# Nanobody swaps against a Pectinatus C40 family peptidase

The target is a C40 family peptidase from Pectinatus.

Target sequence: MQYDDLIGIPFKDGGRDKTGLDCWGLAKEIYYRKGIDLPEFNISAMATNRITDALTKNKPLWKKLNKPEEYALVVIKLVCGGWADHVGVCIDNNKFIHAYRRTGVVIDRLPKWQSHIAGFYVPGWLR

Starting nanobody, numbered sequentially along the chain: QVQLVESGGGLVQTGDSLRLSCAASGRTDSIYTMGWFRQAPGKERELVAAIKWSDGRPYYADFAKGRFTISRDNAKNMLYLRMSSLKPEDTAVYYCAALVDGYAFVEADNYDYWGQGTQVTVSS

In silico complex, binder last:
Amino acid sequence: MQYDDLIGIPFKDGGRDKTGLDCWGLAKEIYYRKGIDLPEFNISAMATNRITDALTKNKPLWKKLNKPEEYALVVIKLVCGGWADHVGVCIDNNKFIHAYRRTGVVIDRLPKWQSHIAGFYVPGWLR
Amino acid sequence: QVQLVESGGGLVQTGDSLRLSCAASGRTDSIYTMGWFRQAPGKERELVAAIKWSDGRPYYADFAKGRFTISRDNAKNMLYLRMSSLKPEDTAVYYCAALVDGYAFVEADNYDYWGQGTQVTVSS
């Protein structure tokens, strides 16, 4: 599996290397492997309701999708009914990888998180 | 504005090594990524290697892995490409490029500033 080396890396707030990653650090790593250097966001320093705003109102702008696709960000509300405060990267239309506080870096299933998903996003500046 | 000047190209034999240099001047504090591209006659420019300017993290095209090394000296605003085990198919004009706005560093069209290029010719 193309991300086998990332599985099991522990969660670390602000983490950006293989000793620890936070959710944005993991997204940055995956996108770097495809030749895209995502901007720095300090997700934990943002208000927990600000991930969607960061993706759609600040440059670079992301485009919201109606469905998952490989490499799309999945934006998640960790507390159902709360605000979008977590992000992962889709592997396909059914699975995503994320650095989750309770588990570290794992592959997880989109249907398991369906009620928590706020949306899917891809880079809008590449189109 | 950023100005880029390549040097170090030349005629070499198969198996030789060569080091390209690129001097950057102007508003170099705005550079996110520097890259080396090459263009053989009749072909499109292709990425050889890129380096993130802030932390030196490299990226290599598949053909360059294991043979080429990108590096930088931020104090001197210099970008380098060490090429070893050169082959005739490496013959091309090599360009230094700077990405100051944009995030897809593998795409030549996203680079804002370009040098004039330096010719590398590898004879058999």
């Amino acid at each position: 599996m193309q991300y086998d080396d990332l599985i099991g890396i522990p969660f670390k707030d602000g983490g950006r290397d293989k000793t620890g990653l936070d959710c944005w650090g993991l997204a940055k790593e995956i996108y770097y492997r495809k030749g895209i250097d995502l901007p720095e966001f300090n997700i934990s320093a943002m208000a927990t309701n600000r991930i969607t705003d960061a993706l759609t109102k600040n440059k670079p702008l992301w485009k919201k999708l109606n469905k998952p696709e490989e490499y799309a960000l999945v934006v998640i509300k960790l507390v159902c009914g709360g605000w979008a405060d977590h992000v992962g990267v889709c592997i396909d239309n059914n699975k995503f990888i994320h650095a989750y506080r309770r588990t570290g870096v794992v592959i997880d299933r989109l249907p398991k998180w369906q009620s928590h998903i706020a949306g899917f996003y891809v880079p809008g500046w590449l189109r | 504005q950023v100005q880029l000047v390549e040097s170090g190209g030349g005629l070499v034999q198969t198996g030789d090594s060569l080091r390209l240099s690129c001097a950057a001047s102007g508003r170099t504090d705005s550079i996110y990524t520097m890259g080396w591209f090459r263009q053989a006659p009749g072909k499109e420019r292709e990425l050889v290697a890129a380096i993130k300017w802030s932390d030196g993290r490299p990226y290599y095209a598949d053909f360059a892995k294991g043979r080429f090394t990108i590096s930088r000296d931020n104090a001197k605003n210099m970008l380098y490409l060490r090429m070893s085990s050169l082959k005739p198919e490496d013959t091309a004009v090599y360009y230094c490029a700077a990405l100051v706005d944009g995030y897809a560093f593998v795409e030549a069209d996203n680079y804002d500033y370009w040098g004039q290029g330096t010719q590398v010719t590898v004879s058999s």

Every structure and outcome here reflects a computed view of the interface, not a laboratory measurement.

## Mutant 1

The binder takes three swaps: Pro58 to Phe in CDR2, and Tyr103 to Gln and Phe105 to Trp in CDR3. Pro58 grazes target Tyr32, while Tyr103 and Phe105 form backbone hydrogen bonds with target Asp37 and Gly35 and pack around them.

Together, the swaps are predicted to be detrimental to binding. No reliable pose emerges, so disturbed aromatic packing is only a possible cause. The starting design remains the parent.

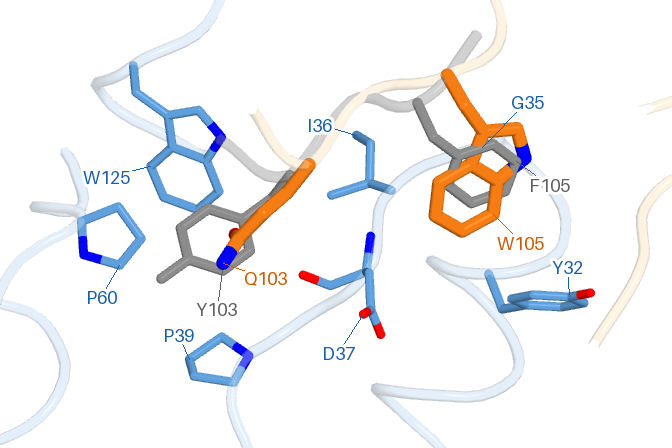
Tyr103 to Gln and Phe105 to Trp near target Gly35, Asp37 and Trp125, with old side chains gray, new ones orange and target residues blue. The close-ups each come from a single predicted structure, whose polar contacts are dashed; some don't hold up in repeat predictions, and the text doesn't count them.

## Mutant 2

Lys52 to Arg changes a CDR2 residue that forms a salt bridge with target Asp37.

Relative to the parent, the swap seems to favor complex formation in the prediction, and it is carried forward. Arg52 keeps the bridge, and its broad guanidinium group may meet the carboxylate with better geometry.

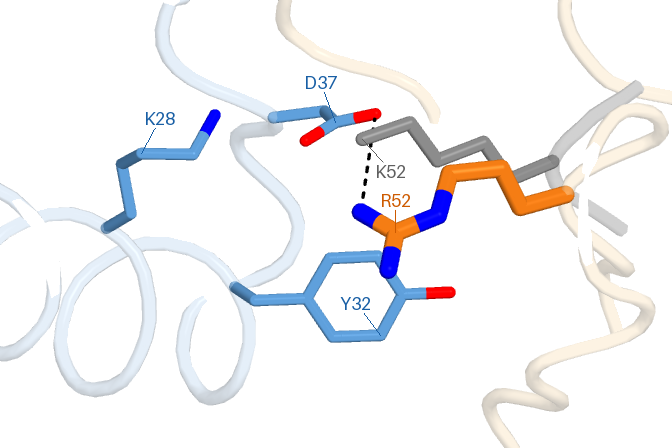
Lys52 to Arg beside target Lys28, Tyr32 and Asp37.

## Mutant 3

Ala104 to Arg lengthens a CDR3 residue that only brushes target Gly35 and Ile36.

The mutant is predicted to perform like the parent, which stays. Arg104 rests against target Trp125, a contact that perhaps only repays the cost of ordering a flexible side chain.

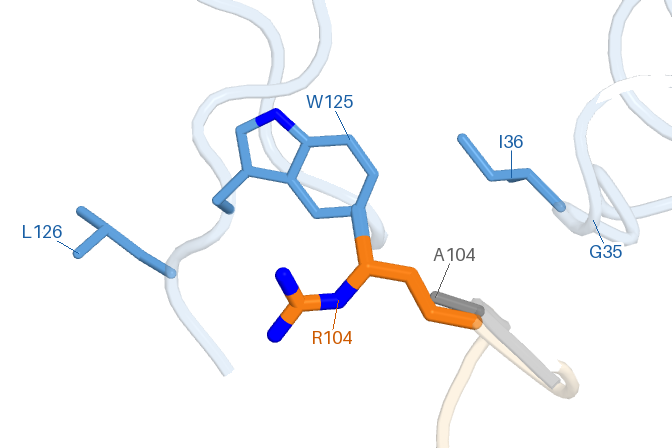
Ala104 to Arg with target Gly35, Ile36 and Trp125.

## Mutant 4

This mutant combines Arg52 to Ser, Tyr59 to Gln and Tyr103 to Arg. In the parent, Arg52 pairs with target Asp37, Tyr59 in CDR2 lies against target Gly35, and Tyr103 covers target Asp37, Pro39 and Pro60.

Predicted affinity is far lower than the parent's. The binder cannot be placed with confidence. Losing the salt bridge and two rings could explain this, though their effects cannot be separated.

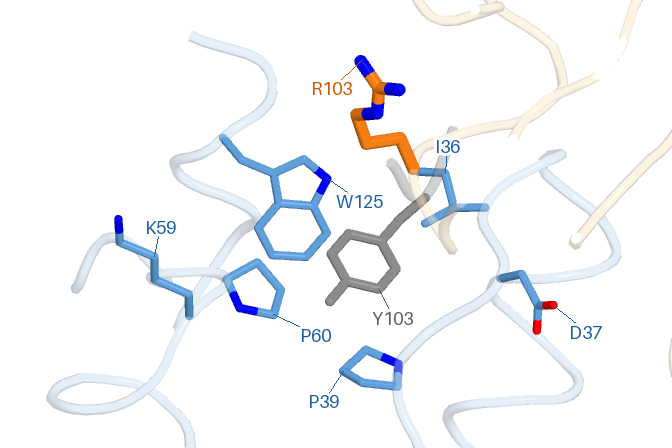
Tyr103 to Arg, overlaid on the parent's pose, near target Asp37, Pro39 and Trp125.

## Mutant 5

The swaps are Tyr59 to Glu, Tyr103 to Asp and Phe105 to Tyr. The three original binder rings lie along the target loop from Gly35 to Pro39.

The result is expected to be a much looser binder than the parent. Its contacts are uncertain, but two new carboxylates near target Asp37 might add repulsion to lost packing.

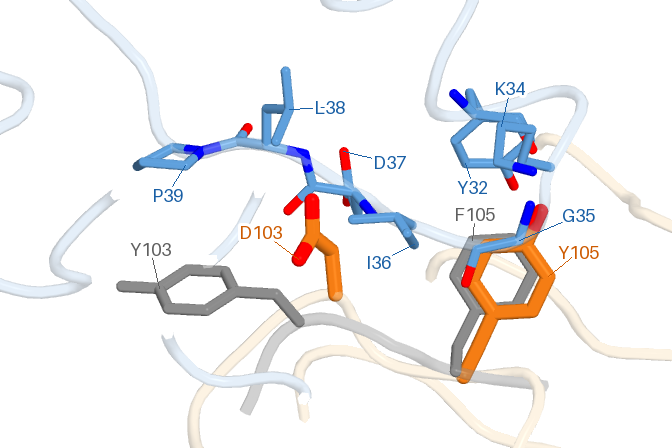
Tyr103 to Asp and Phe105 to Tyr, overlaid on the parent's pose, near target Tyr32, Gly35 and Asp37.

## Mutant 6

Arg52 to Gln puts a neutral amide in place of the binder's charged partner for target Asp37.

This swap is predicted to be severely detrimental to binding. No dependable complex is modelled, which suggests that polarity alone cannot replace the salt bridge.

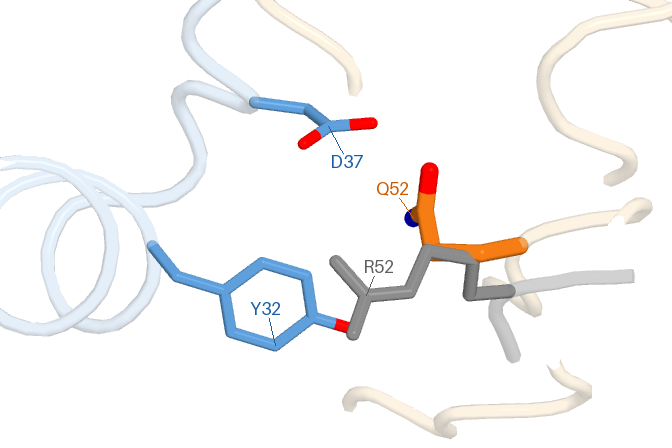
Arg52 to Gln beside target Tyr32 and Asp37.

## Mutant 7

Binder Tyr32 to Met, in CDR1, joins Arg57 to Val, in CDR2, and Tyr103 to Thr. Both tyrosines hydrogen-bond to target Asp37, while Arg57 forms a salt bridge with target Glu29 and leans on the target's own Tyr32.

In the prediction, the set strongly disfavors complex formation relative to the parent. The pose is unresolved; lost polar anchors are a plausible cause, but no single swap can be blamed.

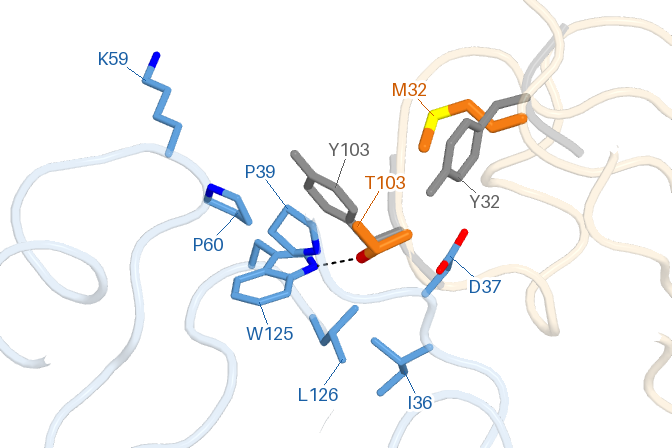
Binder Tyr103 to Thr and Tyr32 to Met near target Asp37, Pro39 and Trp125.

## Mutant 8

Tyr59 to Trp enlarges the binder ring that sits against target Gly35.

The mutant is predicted to outperform the parent and replaces it. Trp59 packs against target Tyr32 and Arg33 and hydrogen-bonds to their backbone. The indole probably suits this helix end by offering both a broad face and a donor for exposed carbonyls.

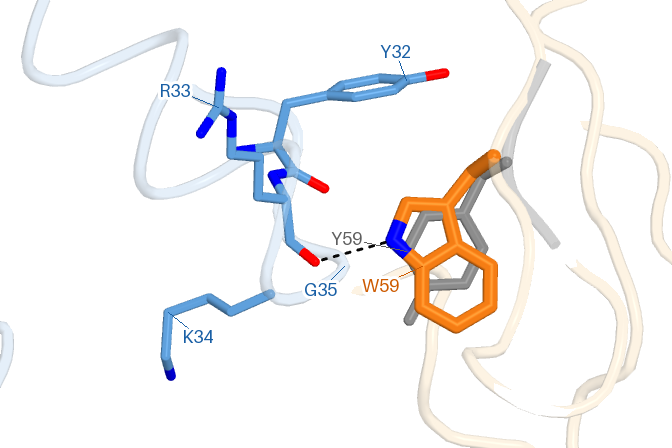
Tyr59 to Trp with target Tyr32, Arg33 and Gly35.

## Mutant 9

Trp59 to Gln exchanges the binder's indole, which contacts target Tyr32 and Arg33, for an amide.

Computed affinity falls far below the parent's, and no convincing pose remains. Glutamine can also donate hydrogen bonds, so the aromatic surface shared by tyrosine and tryptophan appears to matter.

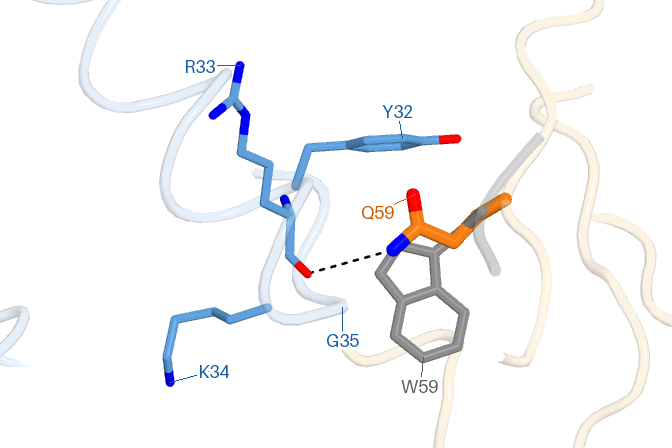
Trp59 to Gln with target Tyr32, Arg33 and Gly35.

## Mutant 10

Phe105 to His alters the binder ring nestled among target Tyr32, Gly35, Ile36 and Asp37.

The mutant is modelled as a far looser binder than the parent. Its placement is unreliable, but the smaller, more polar imidazole probably cannot reproduce phenylalanine's nonpolar packing.

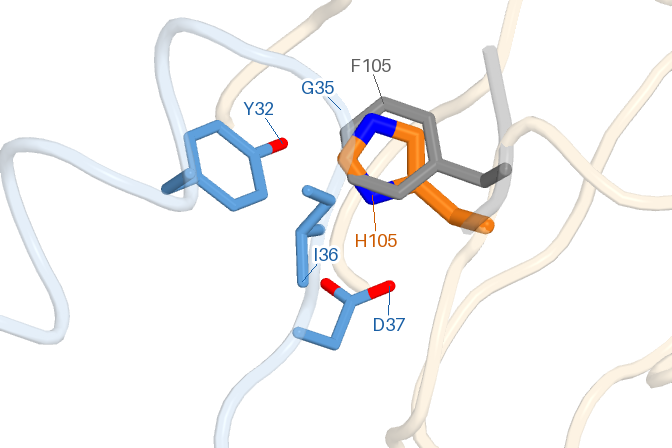
Phe105 to His among target Tyr32, Gly35, Ile36 and Asp37.

## Mutant 11

Tyr103 to Val shortens a binder residue that touches target Pro39, Pro60 and Trp125 and pairs with the backbone of target Asp37.

The swap is predicted to be neutral for binding, and the parent stays. Val103 loses the proline contacts but keeps the backbone bond and packs against target Asp37 and Trp125, so the ring seems dispensable here.

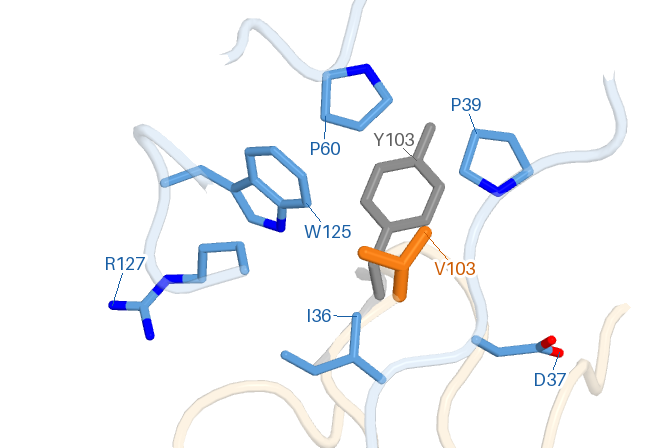
Tyr103 to Val near target Asp37, Pro39, Pro60 and Trp125.

## Mutant 12

Asp101 to Ser, Gly102 to Phe and Tyr103 to Phe change consecutive CDR3 residues. Only Tyr103 contacts the target steadily, at Asp37, Pro39, Pro60 and Trp125.

Relative to the parent, the trio is predicted to disfavor complex formation. Ser101 stays unengaged, Phe102 skims target Trp125, and Phe103 touches only target Pro60. Target Asp37 loses its hydrogen bonds to binder positions 32 and 103, perhaps because the loop shifts.

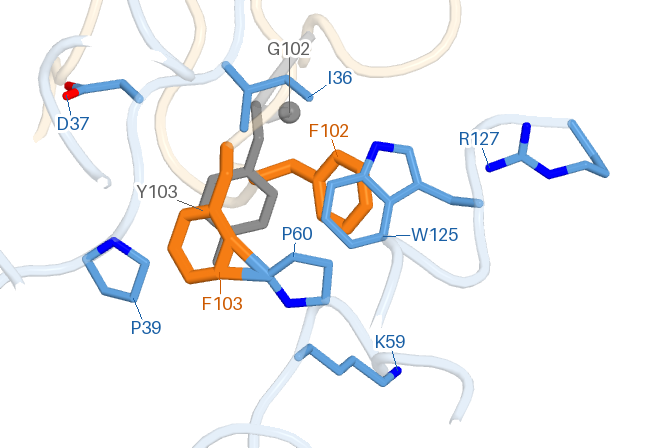
Tyr103 to Phe and Gly102 to Phe near target Asp37, Pro60 and Trp125.

## Mutant 13

CDR3 takes Tyr103 to Pro, Ala104 to Gln and Asp112 to Asn. Tyr103 has the contacts just described, Ala104 lightly touches target Gly35, Ile36, Leu126 and Arg127, and Asp112 has no stable partner.

The mutant is expected to underperform the parent. Pro103 makes the same contacts as the tolerated valine, Gln104 meets target Leu126, and Asn112 remains free. These contacts do not explain the decline.

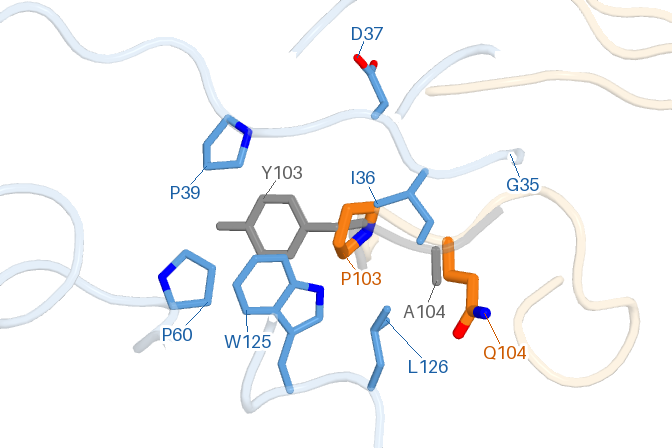
Tyr103 to Pro and Ala104 to Gln near target Asp37, Trp125 and Leu126.

## Mutant 14

Binder Tyr32 to Lys accompanies Ala104 to Arg and Glu107 to Arg. The tyrosine hydrogen-bonds to target Asp37, Ala104 makes only glancing contacts, and Glu107 in CDR3 makes no lasting ones.

Predicted affinity is higher than the parent's, and all three swaps are kept. Arg104 packs against target Ile36 and Trp125 and forms a backbone hydrogen bond with target Arg127, while binder Arg52 gains contact with target Tyr32. Lys32 and Arg107 find no steady partners. Since Arg104 alone is neutral in an earlier parent, the gain may depend on its surroundings or on the other added charges.

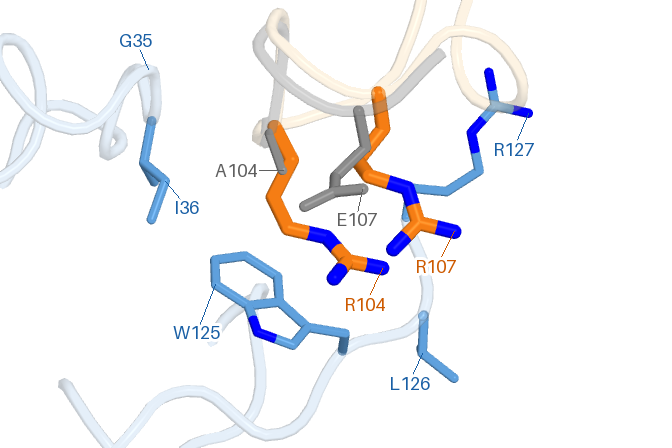
Ala104 to Arg and Glu107 to Arg with target Ile36, Trp125 and Arg127.

## Mutant 15

The swaps are Tyr103 to Trp, Arg104 to Gln and Asp112 to Asn. In the parent, Tyr103 hydrogen-bonds to the target backbone at Asp37, Lys59 and Arg127. Arg104 also bonds to target Arg127, which Asp112 only grazes.

The result is predicted to be a looser binder, so the parent stays. Trp103 reaches target Leu38 and Trp62, and Gln104 hydrogen-bonds to target Trp125. However, the bonds to target Lys59 and Arg127 disappear, and binder Arg52 nears the like-charged target Lys28, which probably outweighs the gains.

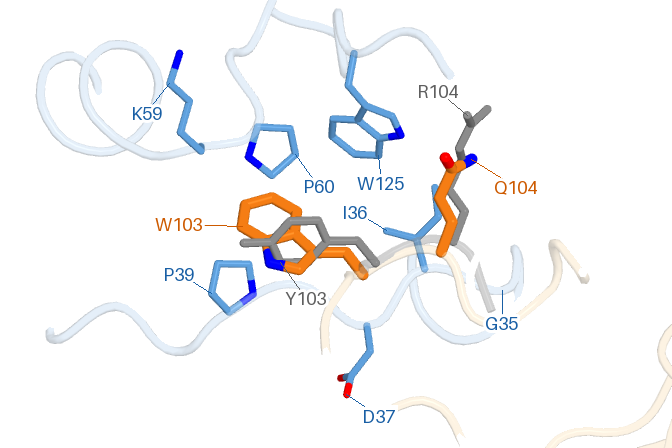
Tyr103 to Trp and Arg104 to Gln near target Asp37, Lys59 and Trp125.

## The best design and what the target wants

Mutant 14 is the best overall, with a confidently modelled interface and far better predicted binding than the start. It carries Tyr32 to Lys, Lys52 to Arg, Tyr59 to Trp, Ala104 to Arg and Glu107 to Arg.

Final sequence: QVQLVESGGGLVQTGDSLRLSCAASGRTDSIKTMGWFRQAPGKERELVAAIRWSDGRPWYADFAKGRFTISRDNAKNMLYLRMSSLKPEDTAVYYCAALVDGYRFVRADNYDYWGQGTQVTVSS

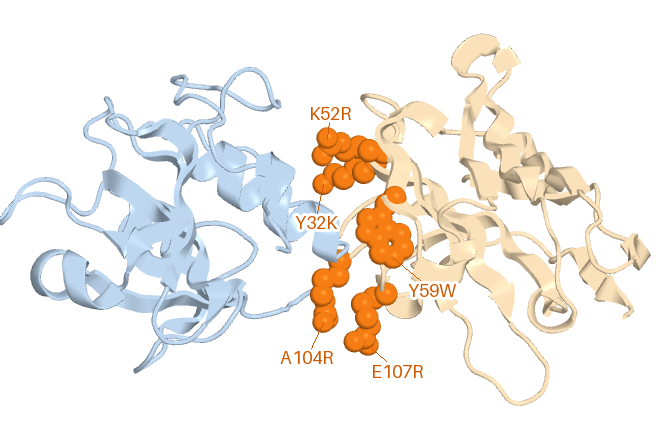
The final complex, with the target pale blue, the binder pale orange and side chains that differ from the start as orange spheres.

The predictions favor a binder that grips the target's helix end at Tyr32 and Arg33 and the following loop. Single swaps support three binder preferences: a positive charge at 52, preferably arginine, facing target Asp37; an aromatic at 59, preferably tryptophan; and phenylalanine over histidine at 105. Binder Arg57 adds a salt bridge to target Glu29, though it is never tested alone.

In CDR3, the favored design pairs the backbone of residues 103 to 106 with target Gly35, Asp37 and Arg127. Position 103 accepts tyrosine or, in an earlier parent, valine, while Arg104 is part of a gain only alongside Lys32 and Arg107.

The predictions argue against neutralizing 52, or putting smaller polar residues at 59 or 105. More tentatively, they discourage acidic side chains near target Asp37 and extra bulk that comes at the cost of backbone hydrogen bonds.